Nanobody mutations against a Flavobacterium DinB-like protein

The target is a DinB-like domain-containing protein from Flavobacterium, and the sequence here may cover just one domain. The nanobody's site spans helices and neighbouring loops, with a mix of charged and aromatic side chains.

Target sequence: MKTALQENIVNTFKKLNDSLSSFSESELNTVPFEGSWTAAQVIRHLITGCSGYPEMFAGKTEKTIRKPDEKIKDIEALFYDFDIRMEAPEFLIPSNKEYNKNSLTLALLKIEEELLTVSETHDLTLTYLDFELPGFGKFTFYEWINFALIHITRHLRQLDSISKIVQKQ

Starting nanobody: EVQLVESGGGLVQPGGSLRLSCAASGFTLSRYYMSWVRQAPGKGLEWIGRIDPPGETDYNPSLKSLVTISRDNSKNTLYLQMNSLRAEDTATYYCARERPGGLDFDYWGQGTTVTVSS

Folding the sequences together gives this model.
């Protein structure tokens, strides 16, 4: 369980860092078409959504009665259905500004280290009580880490699409 | 006990400027994503922007960029500088702590009221 999850964390962040690295500073901050986020904005969105796991994992928990990975299938079914359009809550919509490539890179490295650390140091089968994603109920810590990785994986496809547009220009 | 206390609101003329403060206690402000949110009379909540632990700021793209968020870590205090104020900026302004890893706010201040009137 833990070793496979840690490999998935490393592999997912490698893909994300490779994507970020492939953009020049100018390309990273180029709007690919009207109404679209830039690659920098997509990555900032991921940073804001995936930050703070050490503090989350220090929160209130209870013993899990169900299988601790039970909800991963449902999360994948929703987020990997690329025909579903999902709007981010207002406070997760990135700013209309340019972002620094090195700053984004450092933030991603910090998040990866935080996820690896909590995956090693916590009982991932516990259910986190302080927040639930609407429509899904409460997740275990294992499910929350997988939610972060699934969220990143959905946006990797978006980043690939942006790359094809801005690097053609 | 986590506590957020806004101050600095009041009556200001159109075109004026105002700096709001949010004093935080019970936690280290610079370890959290911190937001400003406002609510105009009879309206819903409108997110203004945030500052993250490294100091990166994000602002609501729907707002004109007449605001600046900053903080003073030695005073554990968050600031919202507002310039070129208009009547539609009349609202109660709240600071809020973003829930770690979550998609909401876990602590809110009681708010400070800004009235922009001639």
């Amino acid at each position: 369980m833990k070793t496979a999850l840690q490999e998935n964390i490393v592999n997912t962040f490698k893909k994300l860092n490779d994507s970020l690295s492939s953009f020049s500073e100018s390309e990273l901050n180029t709007v690919p078409f009207e109404g679209s986020w830039t690659a920098a904005q997509v990555i900032r969105h991921l940073i804001t959504g995936c930050s703070g796991y050490p503090e989350m994992f220090a929160g209130k928990t209870e013993k899990t009665i169900r299988k601790p990975d039970e909800k991963i299938k449902d999360i994948e079914a929703l987020f990997y259905d690329f025909d579903i359009r999902m709007e981010a809550p207002e406070f997760l919509i990135p700013s209309n500004k340019e972002y620094n490539k090195n700053s984004l890179t450092l933030a991603l490295l910090k998040i990866e280290e935080e996820l690896l650390t909590v995956s090693e140091t916590h009982d991932l089968t516990l259910t986190y009580l302080d927040f639930e994603l609407p429509g899904f109920g409460k997740f275990t810590f294992y499910e929350w880490i997988n939610f972060a990785l699934i969220h990143i994986t959905r946006h990797l496809r978006q980043l690939d699409s942006i790359s094809k547009i801005v690097q053609k220009q | 006990e986590v506590q957020l206390v806004e101050s600095g609101g009041g009556l200001v003329q159109p075109g004026g400027s105002l700096r709001l403060s949010c004093a935080a206690s019970g936690f280290t402000l610079s370890r959290y994503y911190m937001s400003w949110v406002r609510q105009a009379p009879g309206k819903g909540l409108e997110w203004i922007g945030r500052i993250d632990p490294p100091g990166e700021t994000d602002y609501n793209p729907s707002l004109k960029s007449l605001v600046t968020i900053s903080r003073d870590n030695s005073k554990n205090t968050l600031y919202l500088q507002m310039n070129s104020l208009r009547a539609e900026d009349t609202a109660t302004y709240y600071c809020a702590r973003e829930r770690p890893g979550g998609l909401d706010f876990d602590y809110w201040g009681q708010g400070t009221t800004v009235t922009v009137s001639s």

All structures and binding outcomes here are computed, not measured. Numbering runs sequentially along each chain, with no antibody scheme.

In the starting model, the nanobody's CDR1 lies against target T48, S51 and E55, while CDR2 faces target R44, K97 and Y99. CDR3 reaches target S51, G52, E55, F91, D130 and F131, and the framework also touches target E90 and F91. Each mutant is compared with the baseline, meaning the best design so far.

Mutant D58R is predicted to be a severely compromised binder. In CDR2, D58 forms a salt bridge with target R44 and a hydrogen bond with target Y99. With arginine there is no reliable model of the complex, plausibly because a positive charge now faces another.

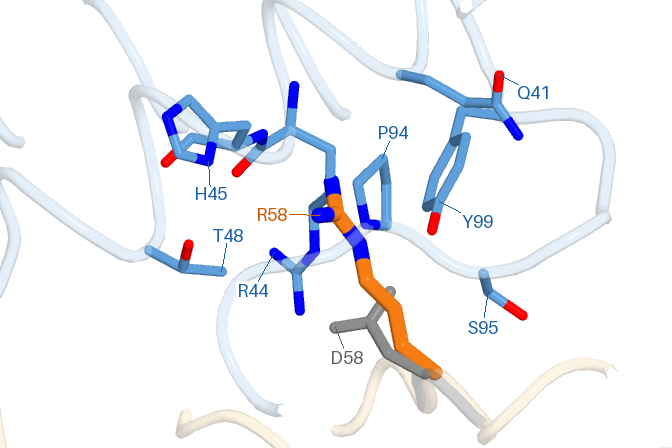
D58R overlaid on the earlier pose near target R44 and Y99, with the old side chain gray, the new one orange and target residues blue. Throughout, dashed lines are the polar contacts of just the one model drawn; the text goes by what most predictions agree on, which may be fewer bonds.

For Y32K, the computed call is no real difference. The CDR1 tyrosine rests against target E55, and lysine turns that contact into a salt bridge. Binder L103 also gains contact with target W144, but binder R31 loses its own bridge to E55, so one ion pair may simply replace another. The baseline keeps Y32.

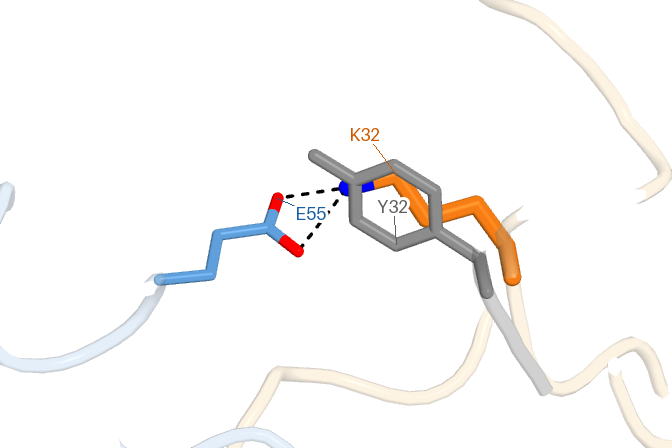
Y32K beside target E55.

The predicted verdict on E56D is detrimental. CDR2's E56 lies along target R44 and Y99 and pairs with target K97. Aspartate keeps the charge but is one methylene shorter, so reach may be the problem, although the mutant's pose is too uncertain to show this.

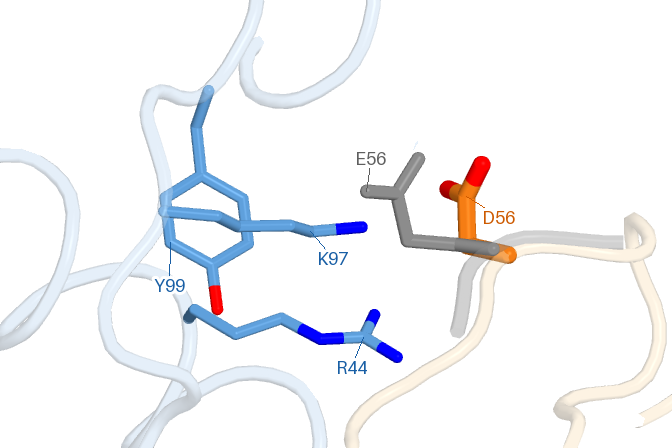
E56D with target R44, K97 and Y99.

Once Y33F is in the sequence, predicted affinity is far higher. This CDR1 ring sits against target T48 and S51 both before and after, losing just the hydroxyl and its hydrogen bond to S51. The contacts alone don't explain the gain. One possibility is that the bond never repays the cost of stripping water from the hydroxyl. Y33F joins the baseline.

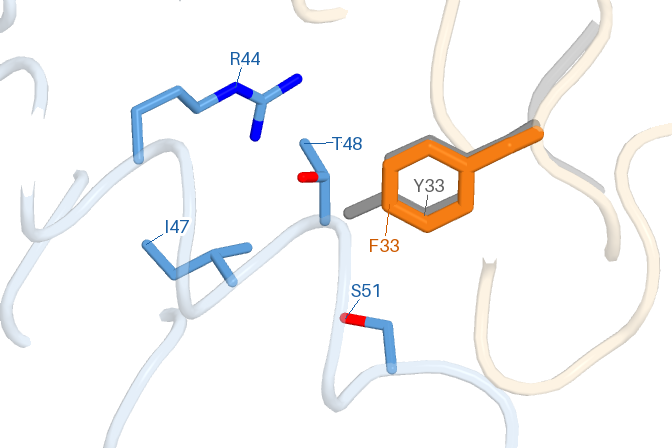
Y33F with target R44, I47, T48 and S51.

With R31Y, modelled binding worsens. CDR1's R31 only grazes target E55 in this baseline, and tyrosine finds no lasting partner, though binder D58 picks up contact with target S95. Losing a positive charge near the glutamate may matter even without a close salt bridge. R31 stays.

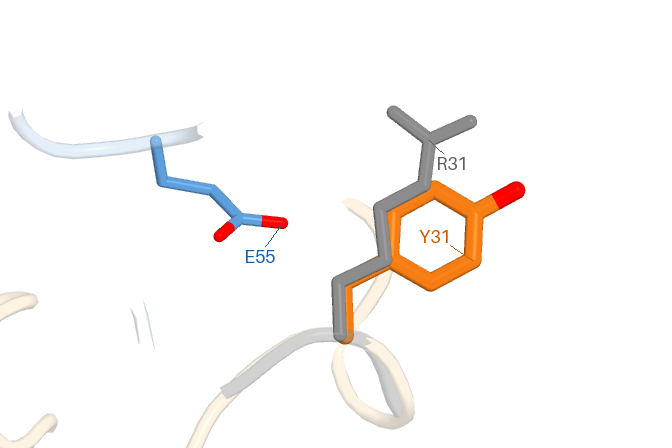
R31Y near target E55.

Mutant E56D+G101Q behaves as a much poorer binder in the prediction. Binder E56 normally touches target R44 and bridges to K97, while CDR3's G101 makes a backbone-to-backbone hydrogen bond with target S51. The double mutant cannot be placed with confidence. Glutamine may crowd that close approach, but E56D is already unfavorable alone, so the blame is hard to divide.

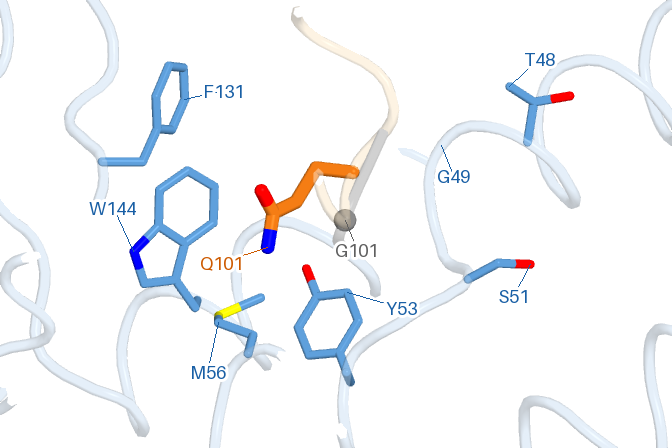
G101Q among target T48, S51, Y53 and M56.

For R99Y+P100Y, the computed call is far worse. In CDR3, R99 hydrogen bonds to the backbone of target D130 and leans on F131, while P100 fits against target G52, E55 and M56. No dependable pose emerges with the two tyrosines. They could disturb both the contacts and the loop's shape, and this pair cannot separate their effects.

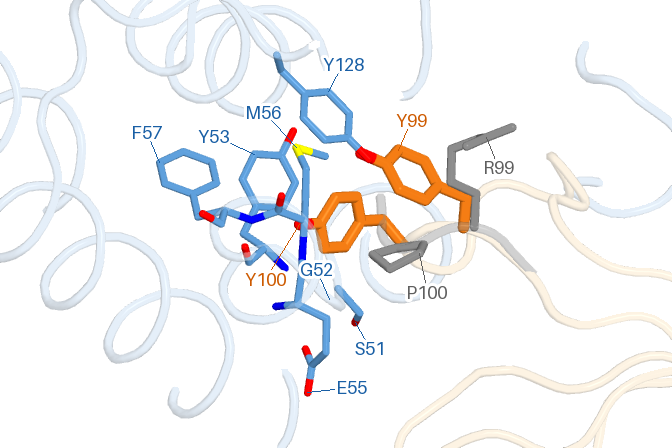
R99Y+P100Y overlaid on the earlier pose near target G52, E55, M56 and Y128.

The predicted verdict on D52K+F105V is strongly detrimental. CDR2's D52 forms a salt bridge with target R44, and CDR3's F105 contacts target F91. The mutant has no trustworthy binding geometry. Lysine could repel the arginine, the short valine could fall short of the aromatic ring, or both. The baseline still carries only Y33F.

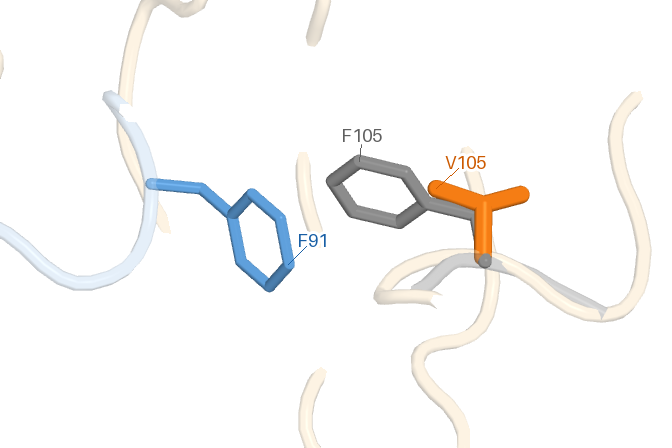
F105V overlaid on the earlier pose beside target F91.

Once G101A+F105M is in place, affinity is expected to be higher. Binder A101 keeps the backbone hydrogen bond to target S51 and adds contact with target Y53, while binder M105 takes over the phenylalanine's contact with target F91. A methyl may fill a small gap, and flexible methionine may adapt well to the ring, but neither is tested alone. Both are carried forward.

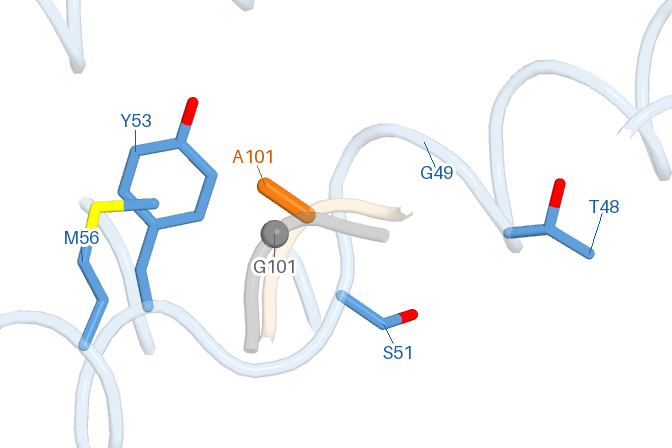
G101A with target S51, Y53 and M56.

With R99G+G102D, modelled binding worsens sharply. Glycine removes the CDR3 side chain that engages target D130 and F131. Aspartate adds bulk and charge where binder G102 comes close enough to target T48 for their backbones to hydrogen bond. Either change could account for the lack of a convincing complex, and neither is kept.

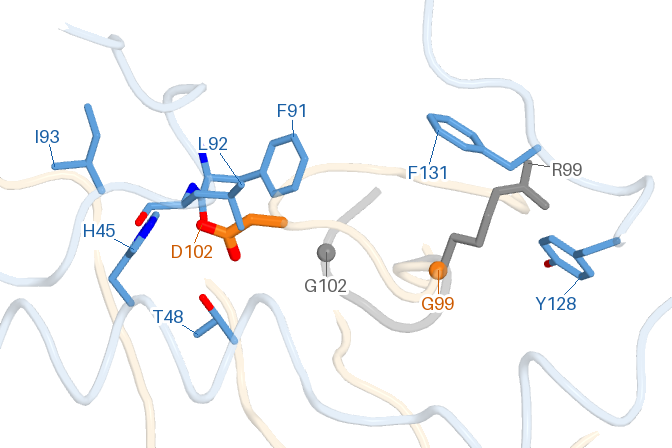
R99G+G102D overlaid on the earlier pose near target T48, F91 and F131.

Mutant E56D, made on the updated baseline, is predicted to be a weaker binder. The glutamate contacts target R44 and bridges to target K97, whereas the aspartate merely brushes R44 and loses the bridge. That supports the idea that this CDR2 position needs length as well as charge, and E56 stays.

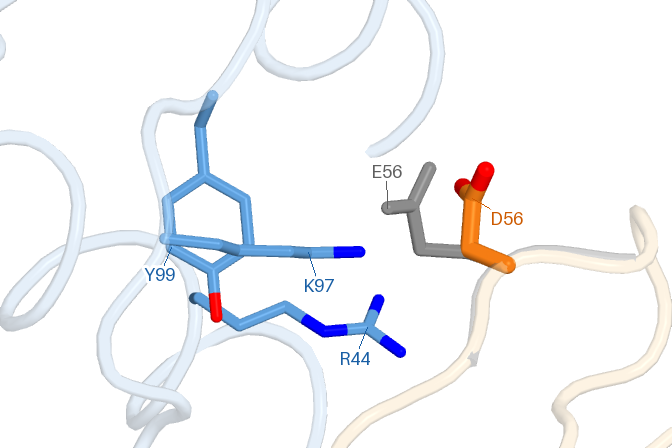
E56D near target R44, K97 and Y99.

For P100F, the computed call is much worse. Proline fits compactly against target G52, E55 and M56 and restricts the CDR3 backbone. Phenylalanine is larger and lifts that restraint, either of which might spoil the fit. Its own contacts cannot be read reliably, and it is dropped.

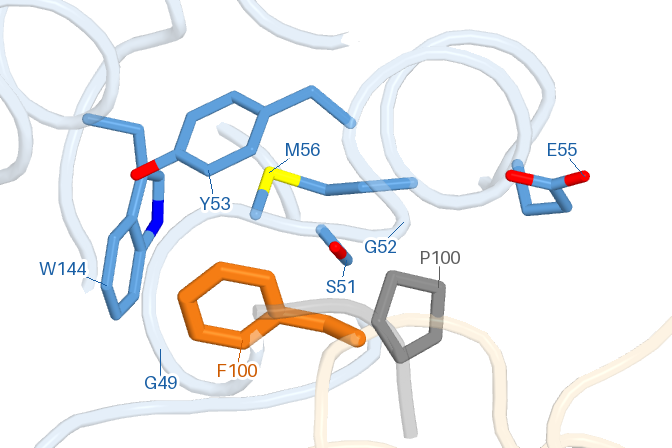
P100F among target G52, Y53, E55 and M56.

The predicted verdict on R99W is heavily detrimental. Tryptophan could in principle stack on target F131, but no credible pose results. Its rigid ring probably cannot do both jobs of the binder's arginine, which lies along F131 while donating a hydrogen bond to the backbone of target D130. R99 is retained.

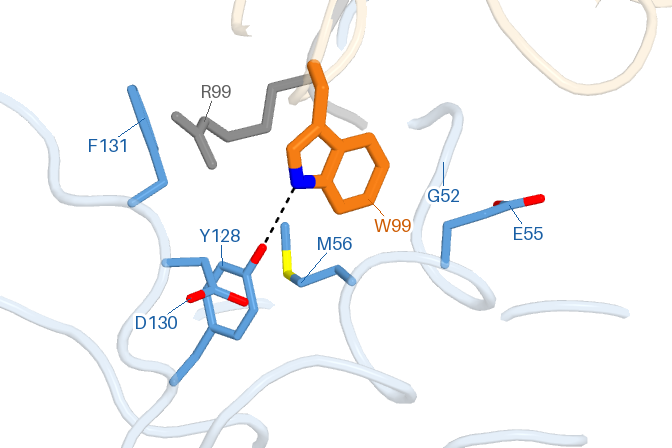
R99W with target Y128, D130 and F131.

Once D104G is in the sequence, predicted affinity rises. The CDR3 aspartate sits against target F131, while glycine gives that up and makes only a glancing contact with target F91. Extra packing is therefore an unlikely explanation. Removing a carboxylate from beside a hydrophobic ring may help, as may giving the loop more freedom to settle. D104G enters the baseline.

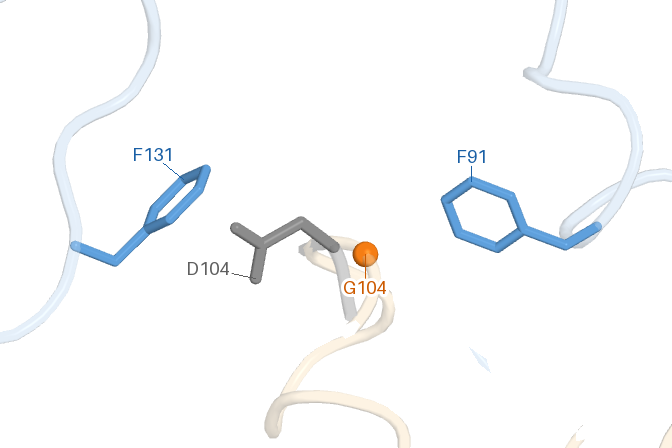
D104G with target F91 and F131.

With D52L, modelled binding weakens. Leucine cannot replace the CDR2 aspartate's salt bridge and hardly reaches target R44. Its neighbours rearrange: binder E56 switches its bridge from target K97 to R44, and binder D58 adds a bridge to K97 and a hydrogen bond to target S95. These apparently do not make up for the missing acid, so D52 stays.

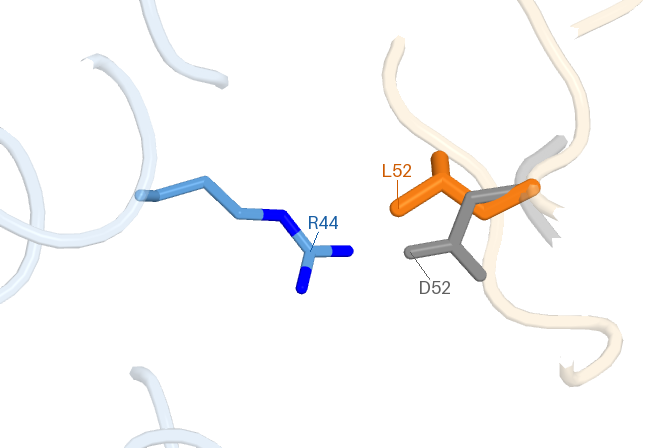
D52L beside target R44.

For P100H, the computed call is worse. Histidine keeps the proline's contacts with target G52, E55 and M56, and it also touches and hydrogen bonds to target Y128. The contacts don't explain the loss, but together with the phenylalanine result it suggests that proline's compactness or its hold on the CDR3 backbone matters more than an added bond. P100 remains.

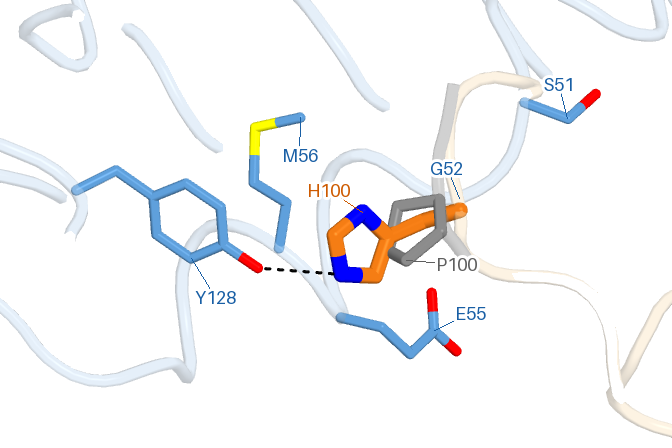
P100H with target G52, E55, M56 and Y128.

The best design overall is Y33F+G101A+D104G+F105M. It is predicted to bind far better than the start, with a confidently modelled interface.

Final nanobody: EVQLVESGGGLVQPGGSLRLSCAASGFTLSRYFMSWVRQAPGKGLEWIGRIDPPGETDYNPSLKSLVTISRDNSKNTLYLQMNSLRAEDTATYYCARERPAGLGMDYWGQGTTVTVSS

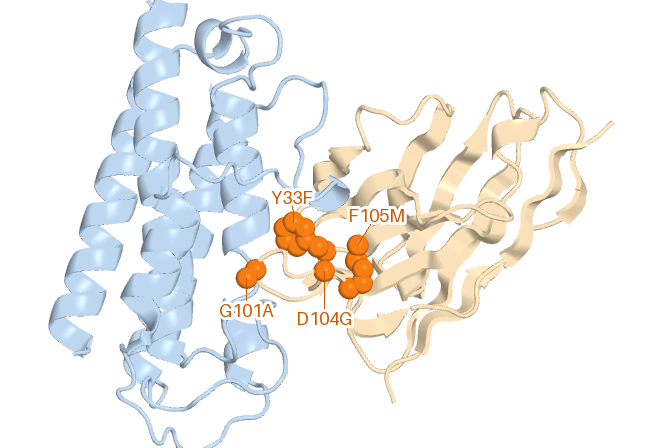
The whole final complex, with the target pale blue, the nanobody pale orange and the side chains that differ from the start as orange spheres.

Against this target, the predictions favor an acidic CDR2 facing target R44 and K97, with aspartates at binder positions 52 and 58 and the longer glutamate at 56. In CDR1 they favor phenylalanine at 33 against target T48 and S51, and arginine at 31 near target E55. Binder position 32 accepts either tyrosine or lysine.

In CDR3, they favor arginine at 99 for target D130 and F131, proline at 100, and small residues where the backbone meets target S51 and T48. Binder A101 and M105 are supported as a pair, and glycine is preferred to aspartate at 104. The changes to avoid are reversing or removing the CDR2 acids' charge, shortening binder E56, and putting aromatic rings at binder positions 31, 99 or 100.